The target is a DUF2835 domain-containing protein from Halomonas: MPTIDVVINLHYDECLAYYEGRIANVRTRSVDGRWVIFPAEAIRKVINRDGVRGIYRLRFSEQGRFISIAPLNTR

The starting binder is an antibody Fv with a heavy and a light chain: VH: QVQLQQSGAEVMKPGASVKISCKGTGYTFSYYTIEWVKQRPGHGLERIGEIFPYSGSTNYNEKFRGKATFTADKSSKTAYMQLSSLTSEDSAVYYCARPLSSILFSLYWGQGTSVTVSS VL: DVLMTQTPLSLPVSLGDQASISCRSSQSLVDSNGDTYFEWYLQKPGQSPKLLIYKASNRYSGVPDRFSGSGSGTDFTLKISRVEAEDLGVYYCFQFFSPSPTFGGGTKLEIK

In silico complex, binder last:
């Protein structure tokens, strides 16, 4: 199962724009500095009162479809 | 409260090396890239490259490959840029900067470090 | 690399004038979501650059409403409706759509 570890730093109001459907995908950096794109709906699964901030693991199918997001280090 | 504090001005001789520091406070240092930018008098802004302190990953503008070397120390929350084999072309103000968020590239700039290379 | 071409290089004005600065990119800066990876900065004499406009048209916090950004794709414009003394300095456009972000060459706004 392919995984990519990314950094996400979004303030809560930036998250609301993604959550409200005005933006379909998030473009962020992997921990090795590459650009990575995933569905903005995933933000809903990891958002808290301070937004989305920290290191997250994205999982993709072998065909490259986004499967899931989980926090690794948010402190 | 985010702050990038750079080291002081340097006067250097040709052929020497210099190391500029950039300390980031008020945020989780390892979670943001640090960008380095050069500005010569009468010239515009020229991006040198970046380091991601979490992994130590670096990316350089090809023009600066072999000239600039980035490192970072997560425990001291400090990024470094070393410039080697200095010439008069390296006389400039050098800035570090940090992105605001994942969707804004750079908002918080350090105060700049002047490097003067003179014979 | 994405080439960013600013015009004019120097823009002499009188206080109270309207000013207009252009920036053209060598490729589109808009992604499939419609997000524009384009910013305007002002560098006042002796200071570091400061963000003015993000996503081509949004004023950053604390930026006066006399500044407006417009454009999409490859052609971008910054307008100042009534120039004040604190607006003098060098304006830079900036793209970060590509993996190698680049600045424009700068436009110096100065008194006639």
């Amino acid at each position: 199962m392919p995984t990519i570890d990314v950094v996400i730093n979004l303030h809560y109001d930036e998250c609301l724009a993604y959550y409200e459907g005005r933006i379909a995908n998030v473009r962020t950096r992997s921990v090795d500095g590459r650009w990575v794109i995933f569905p903005a709906e995933a933000i809903r699964k990891v958002i808290n009162r301070d937004g989305v901030r920290g290191i997250y693991r994205l999982r993709f199918s072998e065909q490259g479809r986004f499967i899931s997001i989980a926090p690794l280090n948010t402190r | 409260q985010v702050q990038l504090q750079q080291s002081g001005a340097e006067v250097m001789k040709p052929g020497a090396s210099v190391k500029i520091s950039c300390k980031g406070t008020g945020y989780t240092f390892s979670y943001y890239t640090i960008e380095w930018v050069k500005q010569r008098p009468g010239h515009g802004l020229e991006r040198i490259g970046e380091i991601f302190p979490y992994s130590g990953s670096t990316n350089y503008n090809e023009k600066f490959r072999g000239k600039a070397t980035f490192t970072a120390d997560k425990s001291s929350k400090t990024a470094y840029m070393q410039l080697s084999s200095l010439t008069s072309e390296d006389s400039a103000v050098y800035y570090c900067a940090r992105p605001l968020s994942s969707i804004l590239f750079s908002l918080y700039w350090g105060q700049g470090t002047s490097v003067t290379v003179s014979s | 690399d994405v080439l960013m071409t600013q015009t004019p290089l120097s823009l002499p004005v009188s206080l109270g004038d309207q000013a207009s600065i252009s920036c053209r990119s060598s490729q589109s800066l808009v992604d499939s979501n419609g997000d524009t990876y384009f910013e305007w900065y002002l560098q006042k004499p002796g200071q570091s650059p400061k963000l003015l406009i993000y996503k081509a048209s949004n004023r950053y916090s604390g930026v006066p409403d006399r500044f407006s950004g417009s454009g999409s794709g490859t052609d971008f414009t910054l307008k100042i409706s009534r120039v004040e003394a604190e607006d003098l300095g060098v304006y830079y456009c900036f793209q970060f759509f590509s993996p190698s972000p680049t600045f424009g060459g700068g436009t110096k706004l100065e008194i006639k």

The site lies mostly on target strands, around V7–L10, N25–W35 and R53–I55, together with the helix residue E14 and the C-terminal N73–R75. Numbering is sequential along each chain, and binder residues are always marked heavy or light. All structures and changes in binding described here are computed predictions, not observations. Each step modifies the template, the best design so far.

## Step 1: heavy F52→K/L100→F

Heavy F52 in CDR-H2 rests against target V7 and V31, while heavy L100 in CDR-H3 has no steady partner. Together the swaps are predicted to destabilize the complex greatly, and both are dropped. No reliable pose emerges. A charge placed against two valines is a plausible cause, though neither swap is tested alone.

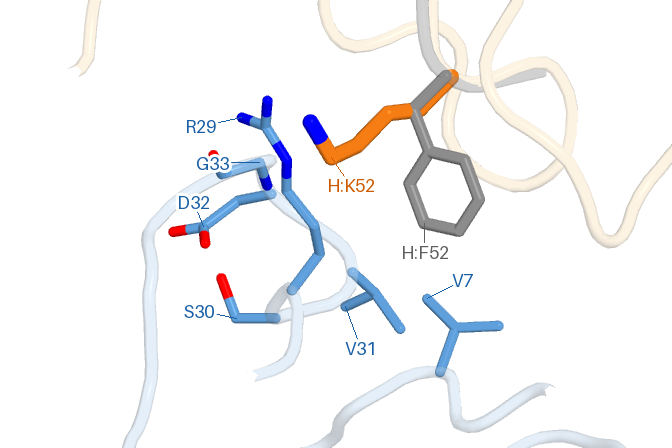
Heavy F52→K laid onto the earlier pose near target V7 and V31, with the old side chain gray, the new one orange and target residues blue. Each close-up shows one of several predicted models, with close polar atoms joined by dashes; the text goes by what most predictions agree on, which may be fewer bonds.

## Step 2: heavy Y31→G/L100→F

The same CDR-H3 swap now accompanies a change at heavy Y31 in CDR-H1, which covers target V7, G54 and I55 and hydrogen-bonds through its backbone to N9. This variant is expected to be a weaker binder and is set aside. Glycine keeps the backbone bond but none of the packing, and heavy F100 finds no lasting contact. The missing ring probably leaves that patch uncovered.

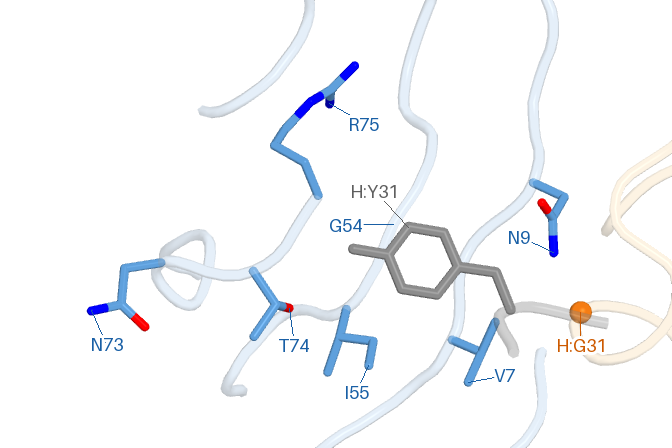
Heavy Y31→G beside target V7, N9, G54 and I55.

## Step 3: heavy Y32→N/Y54→E/S102→T

Heavy Y32 touches and hydrogen-bonds to target N9, and heavy Y54 lies on V31 and I55. Heavy S102 bonds to the N9 backbone and T28 and touches L10. The combination is predicted to destabilize the complex, so the template stays.

Heavy N32 keeps only the hydrogen bond, heavy E54 trades V31 for a bond to N73, and heavy T102 packs against T28 instead of bonding to it. Lost aromatic packing may explain the decline.

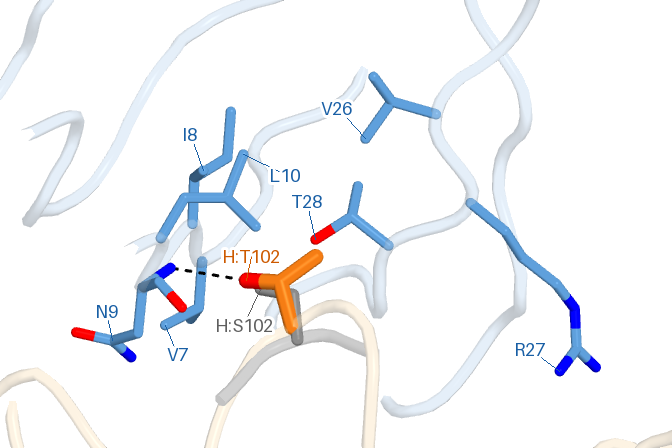
Heavy S102→T among target N9, L10 and T28.

## Step 4: heavy Y54→D with light F96→L/F97→W

Heavy Y54 contacts target V31 and I55, while light F96 and F97 in CDR-L3 bond to R27 through their backbones. Predicted stability is about unchanged, and the swaps are not kept. The pose shifts: heavy D54 bonds to N73 and both light residues reach W35, but heavy S55 and S57 lose their bonds to the target backbone. Gains and losses appear to cancel.

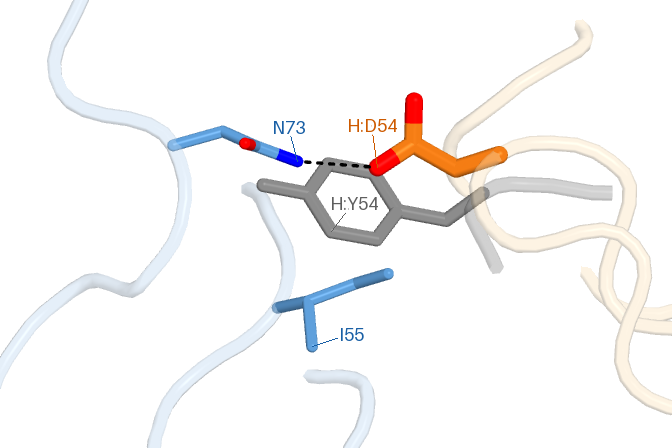
Heavy Y54→D near target I55 and N73, with the old binder laid onto the new pose.

## Step 5: heavy L100→R with light P99→S

Heavy L100 makes no steady contact, and light P99 only grazes target W35. The pair is predicted to stabilize the complex and enters the template.

Heavy R100 forms a salt bridge with target E14, while light S99 remains marginal. Packing also grows elsewhere, including light F96 against W35. Pairing an idle position with a nearby acid is the likeliest benefit, although removing proline may help the light loop settle.

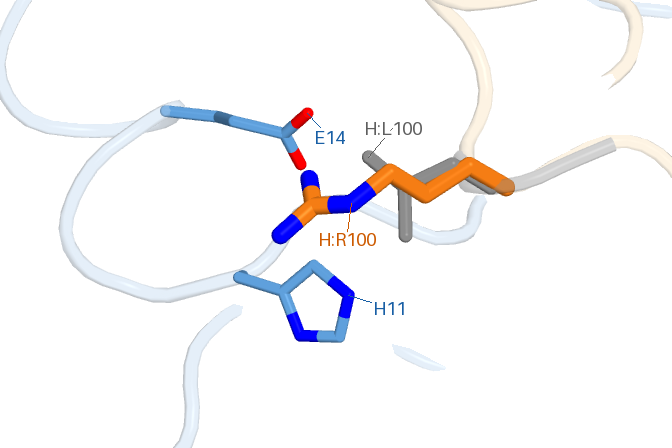
Heavy L100→R near target H11 and E14.

## Step 6: heavy T33→F

Heavy T33 in CDR-H1 has no consistent contact with the target. With phenylalanine there, the design is expected to be a stronger binder and becomes the template. The ring lies against target R29 and G33. Because this swap comes alone, it earns the credit, probably by filling space that threonine cannot reach beside a glycine.

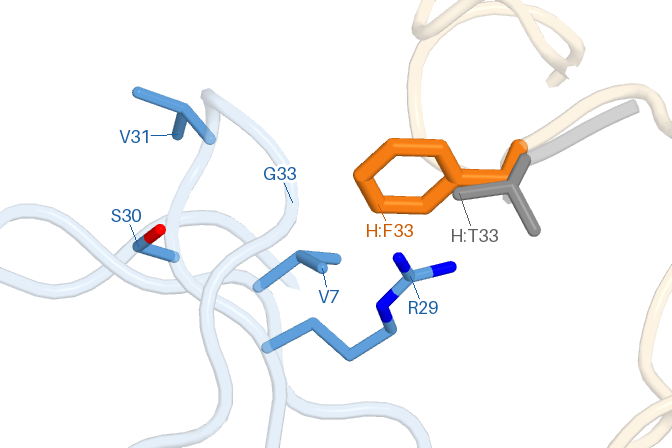
Heavy T33→F beside target R29 and G33.

## Step 7: heavy F105→L with light S99→E

Heavy F105 brushes target R29 and W35, and light S99 brushes W35. The variant is expected to bind about as well as the template, which stays. Both new residues pack against W35, and light E99 also touches R34 and bonds to the W35 backbone. Heavy Y31, however, loses contacts with N73 and R75, which may offset the gain.

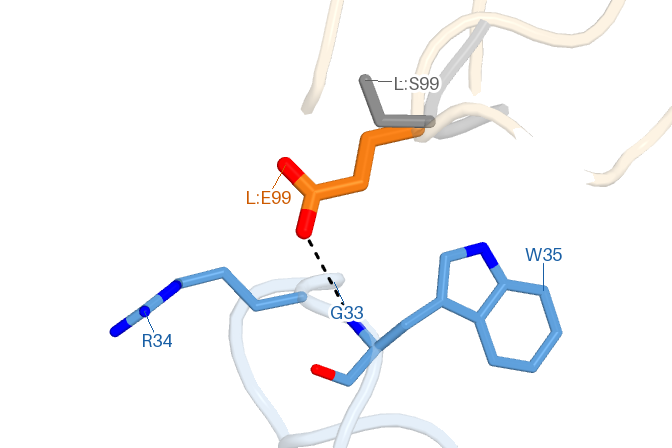
Light S99→E near target R34 and W35.

## Step 8: heavy T28→P

Heavy T28 in CDR-H1 touches and hydrogen-bonds to target R75. Proline leaves predicted stability much the same and is not adopted. It scarcely reaches R75, and nearby bonds to target N73 and N9 disappear. The contacts do not explain why these losses cost so little.

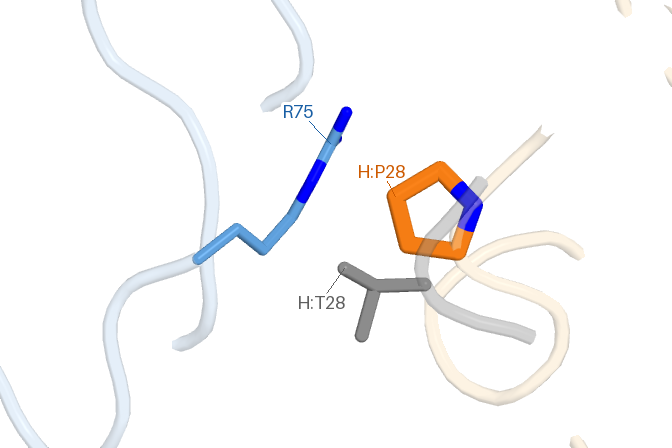
Heavy T28→P beside target R75.

## Step 9: heavy Y32→N/S57→R

Heavy Y32 packs against and bonds to target N9, while heavy S57 in CDR-H2 touches target D32. A far weaker binder is expected, and neither swap is kept.

Heavy N32 retains only the bond, and heavy R57 touches D32 without forming a salt bridge. Heavy Y31 also loses its bonds to N9 and N73. The ring of heavy Y32 may help position its loop, but the bulky arginine could share the blame.

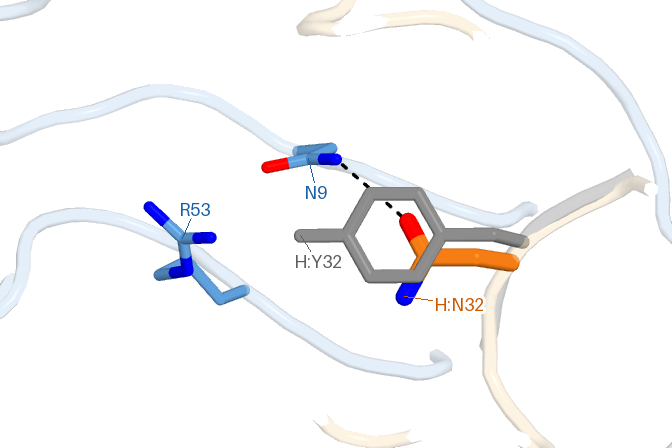
Heavy Y32→N near target N9 and R53.

## Step 10: heavy F33→Y/F52→T/S101→G

Heavy F33 lies on target R29 and G33, heavy F52 covers V7, V31 and I55, and heavy S101 bonds to E14. These swaps are predicted to destabilize the complex severely and are discarded. With no trustworthy pose, the cause is uncertain. Shrinking a central hydrophobic residue, adding a hydroxyl to a packed ring and removing the serine could each contribute.

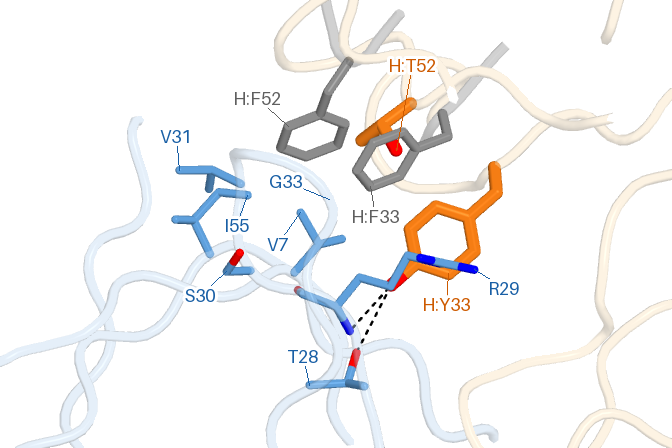
Heavy F33→Y/F52→T with target V7, R29, V31, G33 and I55.

## Step 11: heavy Y31→F/S102→T/I103→G

Heavy Y31 now spans target G54, I55 and N73–R75, with hydrogen bonds to N9, N73 and T74. Heavy S102 bonds to target N9 and T28, and heavy I103 touches E14. The trio is predicted to stabilize the complex and is carried forward.

Heavy F31 gives up the C-terminal hydrogen bonds but adds R53 to its packing. Heavy T102 keeps the N9 bonds and packs against L10 and T28, heavy G103 hardly meets the target, and heavy S101 gains a bond to the N9 backbone. Glycine may let CDR-H3 sit closer to the strand, but no swap is isolated. The same threonine appears in the unfavorable step 3, so the accompanying swaps seem to matter.

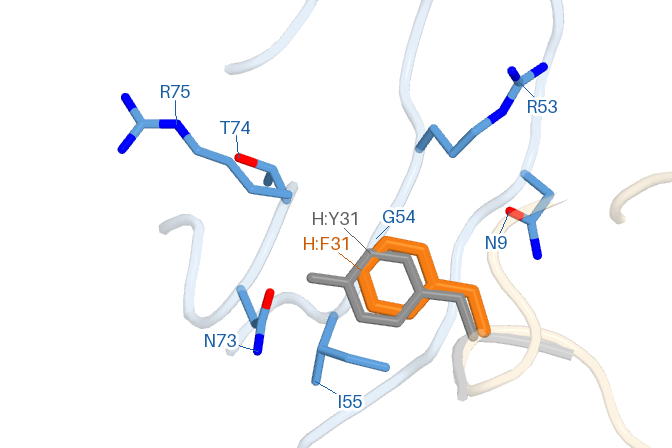
Heavy Y31→F with target N9, R53–I55 and N73–R75.

## Step 12: light S32→A

Light S32 in CDR-L1 just reaches target N25. No real change in binding is predicted, and serine stays. Alanine has no steady contact, suggesting that this rim position contributes little.

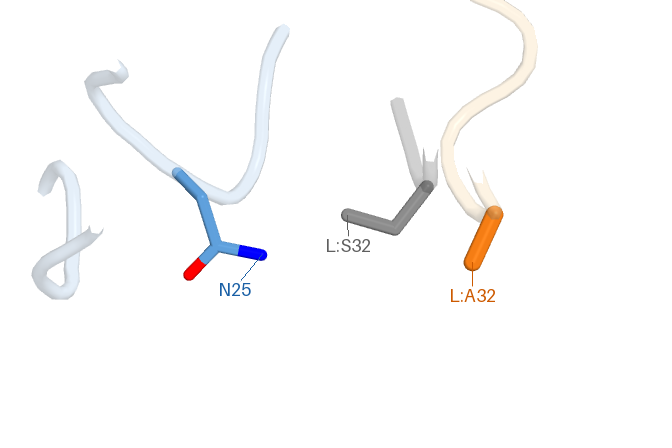
Light S32→A near target N25.

## Step 13: heavy F52→M/S55→I/T102→P

Heavy F52 covers target V7, V31 and I55, heavy S55 bonds to the V31 backbone, and heavy T102 pairs with the N9 backbone. The result is expected to be a weaker binder, so the template holds.

Heavy M52 loses I55, and heavy I55 touches V31 without bonding. Heavy P102 moves to V7 and R29, and the salt bridge from heavy E35 to R29 disappears. Proline has neither an amide hydrogen nor a hydroxyl, which likely accounts for the lost N9 bonds and part of the decline.

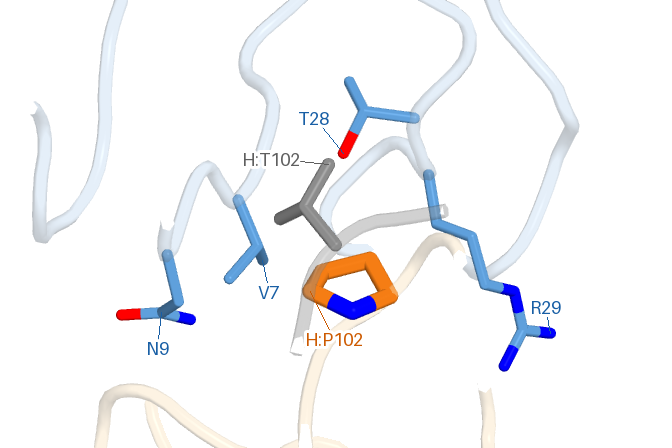
Heavy T102→P near target V7, N9, T28 and R29, with the old binder laid onto the new pose.

## Step 14: heavy S57→D/S101→R/F105→L

Heavy S57 touches target D32, heavy S101 bonds to E14 and the N9 backbone, and heavy F105 rests on W35. The model predicts that these swaps strongly destabilize the complex, and all are dropped.

Heavy R101 forms a salt bridge with E14 but loses the backbone bond. Heavy D57 makes little contact, perhaps repelled by D32, while heavy L105 still meets W35. The new charge pair apparently cannot make up for the poorer fit.

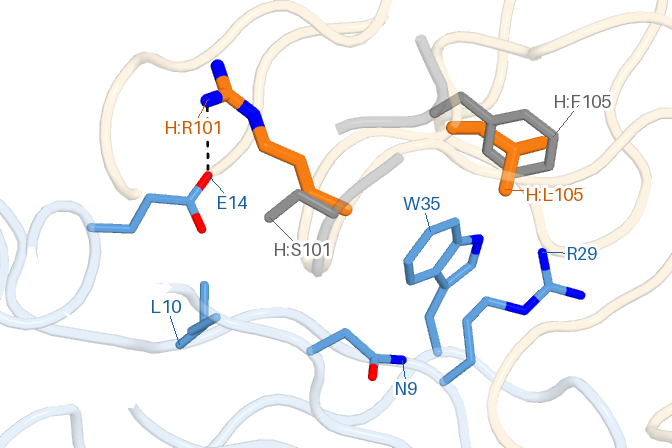
Heavy S101→R/F105→L with target N9, E14 and W35.

## Step 15: heavy F33→N/T102→R with light F96→Y

Heavy F33 contacts target R29 and G33, heavy T102 fits against N9, L10 and T28, and light F96 leans on W35. This design is expected to be a much weaker binder and is not retained. Its pose cannot be placed with confidence. Arginine may be too large for the threonine's niche, and asparagine probably cannot replace the ring's packing.

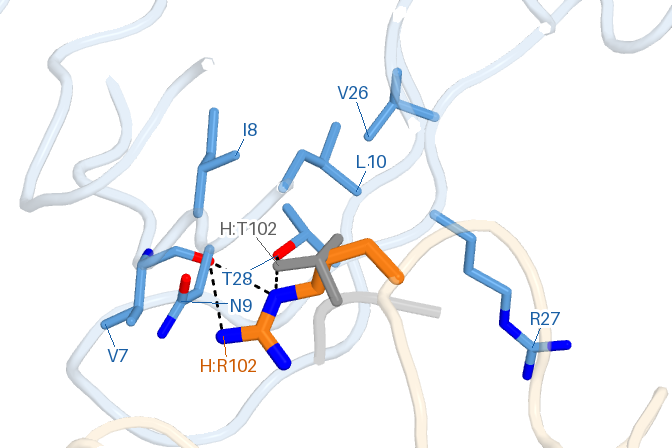
Heavy T102→R among target N9, L10 and T28.

## Step 16: light S98→R

Light S98 bonds through its backbone to target W35. The swap is predicted to be roughly neutral for stability, and the template stays. Arginine loses the bond and only skims R27 and W35, which suggests that this contact is dispensable.

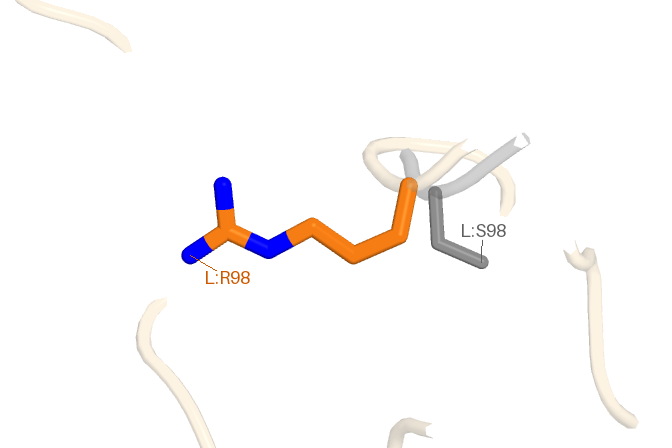
Light S98→R, with no target residue close enough to be drawn.

## Step 17: heavy G103→R

Heavy G103 makes only glancing contact with target R27. Expected binding is about the same with arginine, so glycine remains. Heavy R103 packs against L10 and Y18, and the light chain gains contacts with N25 and R27. Heavy S101 loses its bond to the N9 backbone, possibly balancing those additions.

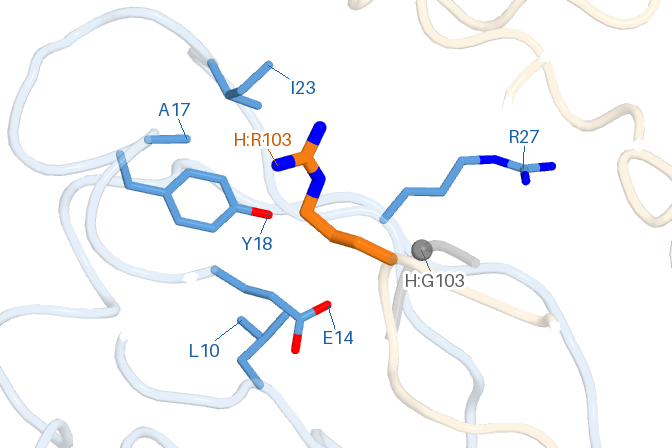
Heavy G103→R near target L10, Y18 and R27.

## The resulting design

The best design overall is the template from step 11: VH: QVQLQQSGAEVMKPGASVKISCKGTGYTFSFYFIEWVKQRPGHGLERIGEIFPYSGSTNYNEKFRGKATFTADKSSKTAYMQLSSLTSEDSAVYYCARPRSTGLFSLYWGQGTSVTVSS VL: DVLMTQTPLSLPVSLGDQASISCRSSQSLVDSNGDTYFEWYLQKPGQSPKLLIYKASNRYSGVPDRFSGSGSGTDFTLKISRVEAEDLGVYYCFQFFSSSPTFGGGTKLEIK

It carries heavy Y31→F/T33→F/L100→R/S102→T/I103→G and light P99→S. Its interface is modelled confidently, and it is expected to be a far stronger binder than the start.

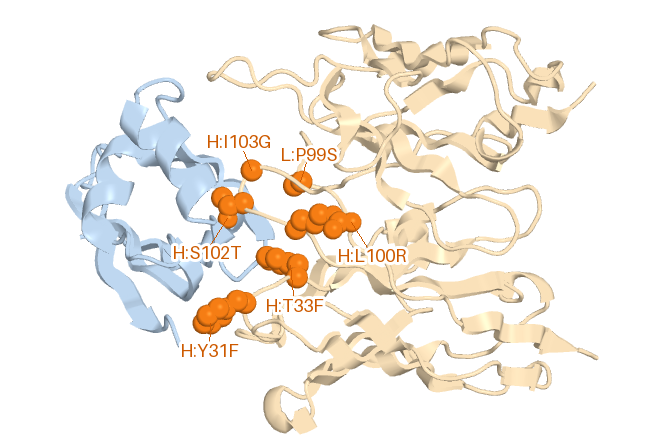
The whole final complex, with the target pale blue, the binder pale orange and the side chains that differ from the start as orange spheres.

The predictions favor an interface carried by the heavy chain. Aromatic rings suit heavy 31 against target R53–I55 and the C-terminus, heavy 32 against N9, heavy 33 against R29 and G33, and heavy 52 against V7, V31 and I55. Of these, only heavy F33 is supported by a lone swap. Small hydroxyl-bearing residues suit heavy 101 and 102, where they bond to the target's N9 backbone.

Heavy E35 and E50 supply the acids that pair with target R29. Arginine at heavy 100 belongs to a favorable pair of swaps, although its bridge to E14 is not among the final contacts. Heavy 103 accepts glycine or arginine, and light 32 and 98 tolerate the swaps tried.

The predictions argue, mostly from combined swaps, against replacing the heavy-chain rings at 31, 32, 33 and 52 with small or polar residues. They also disfavor charge at heavy 57, arginine at heavy 101, and arginine or proline at heavy 102.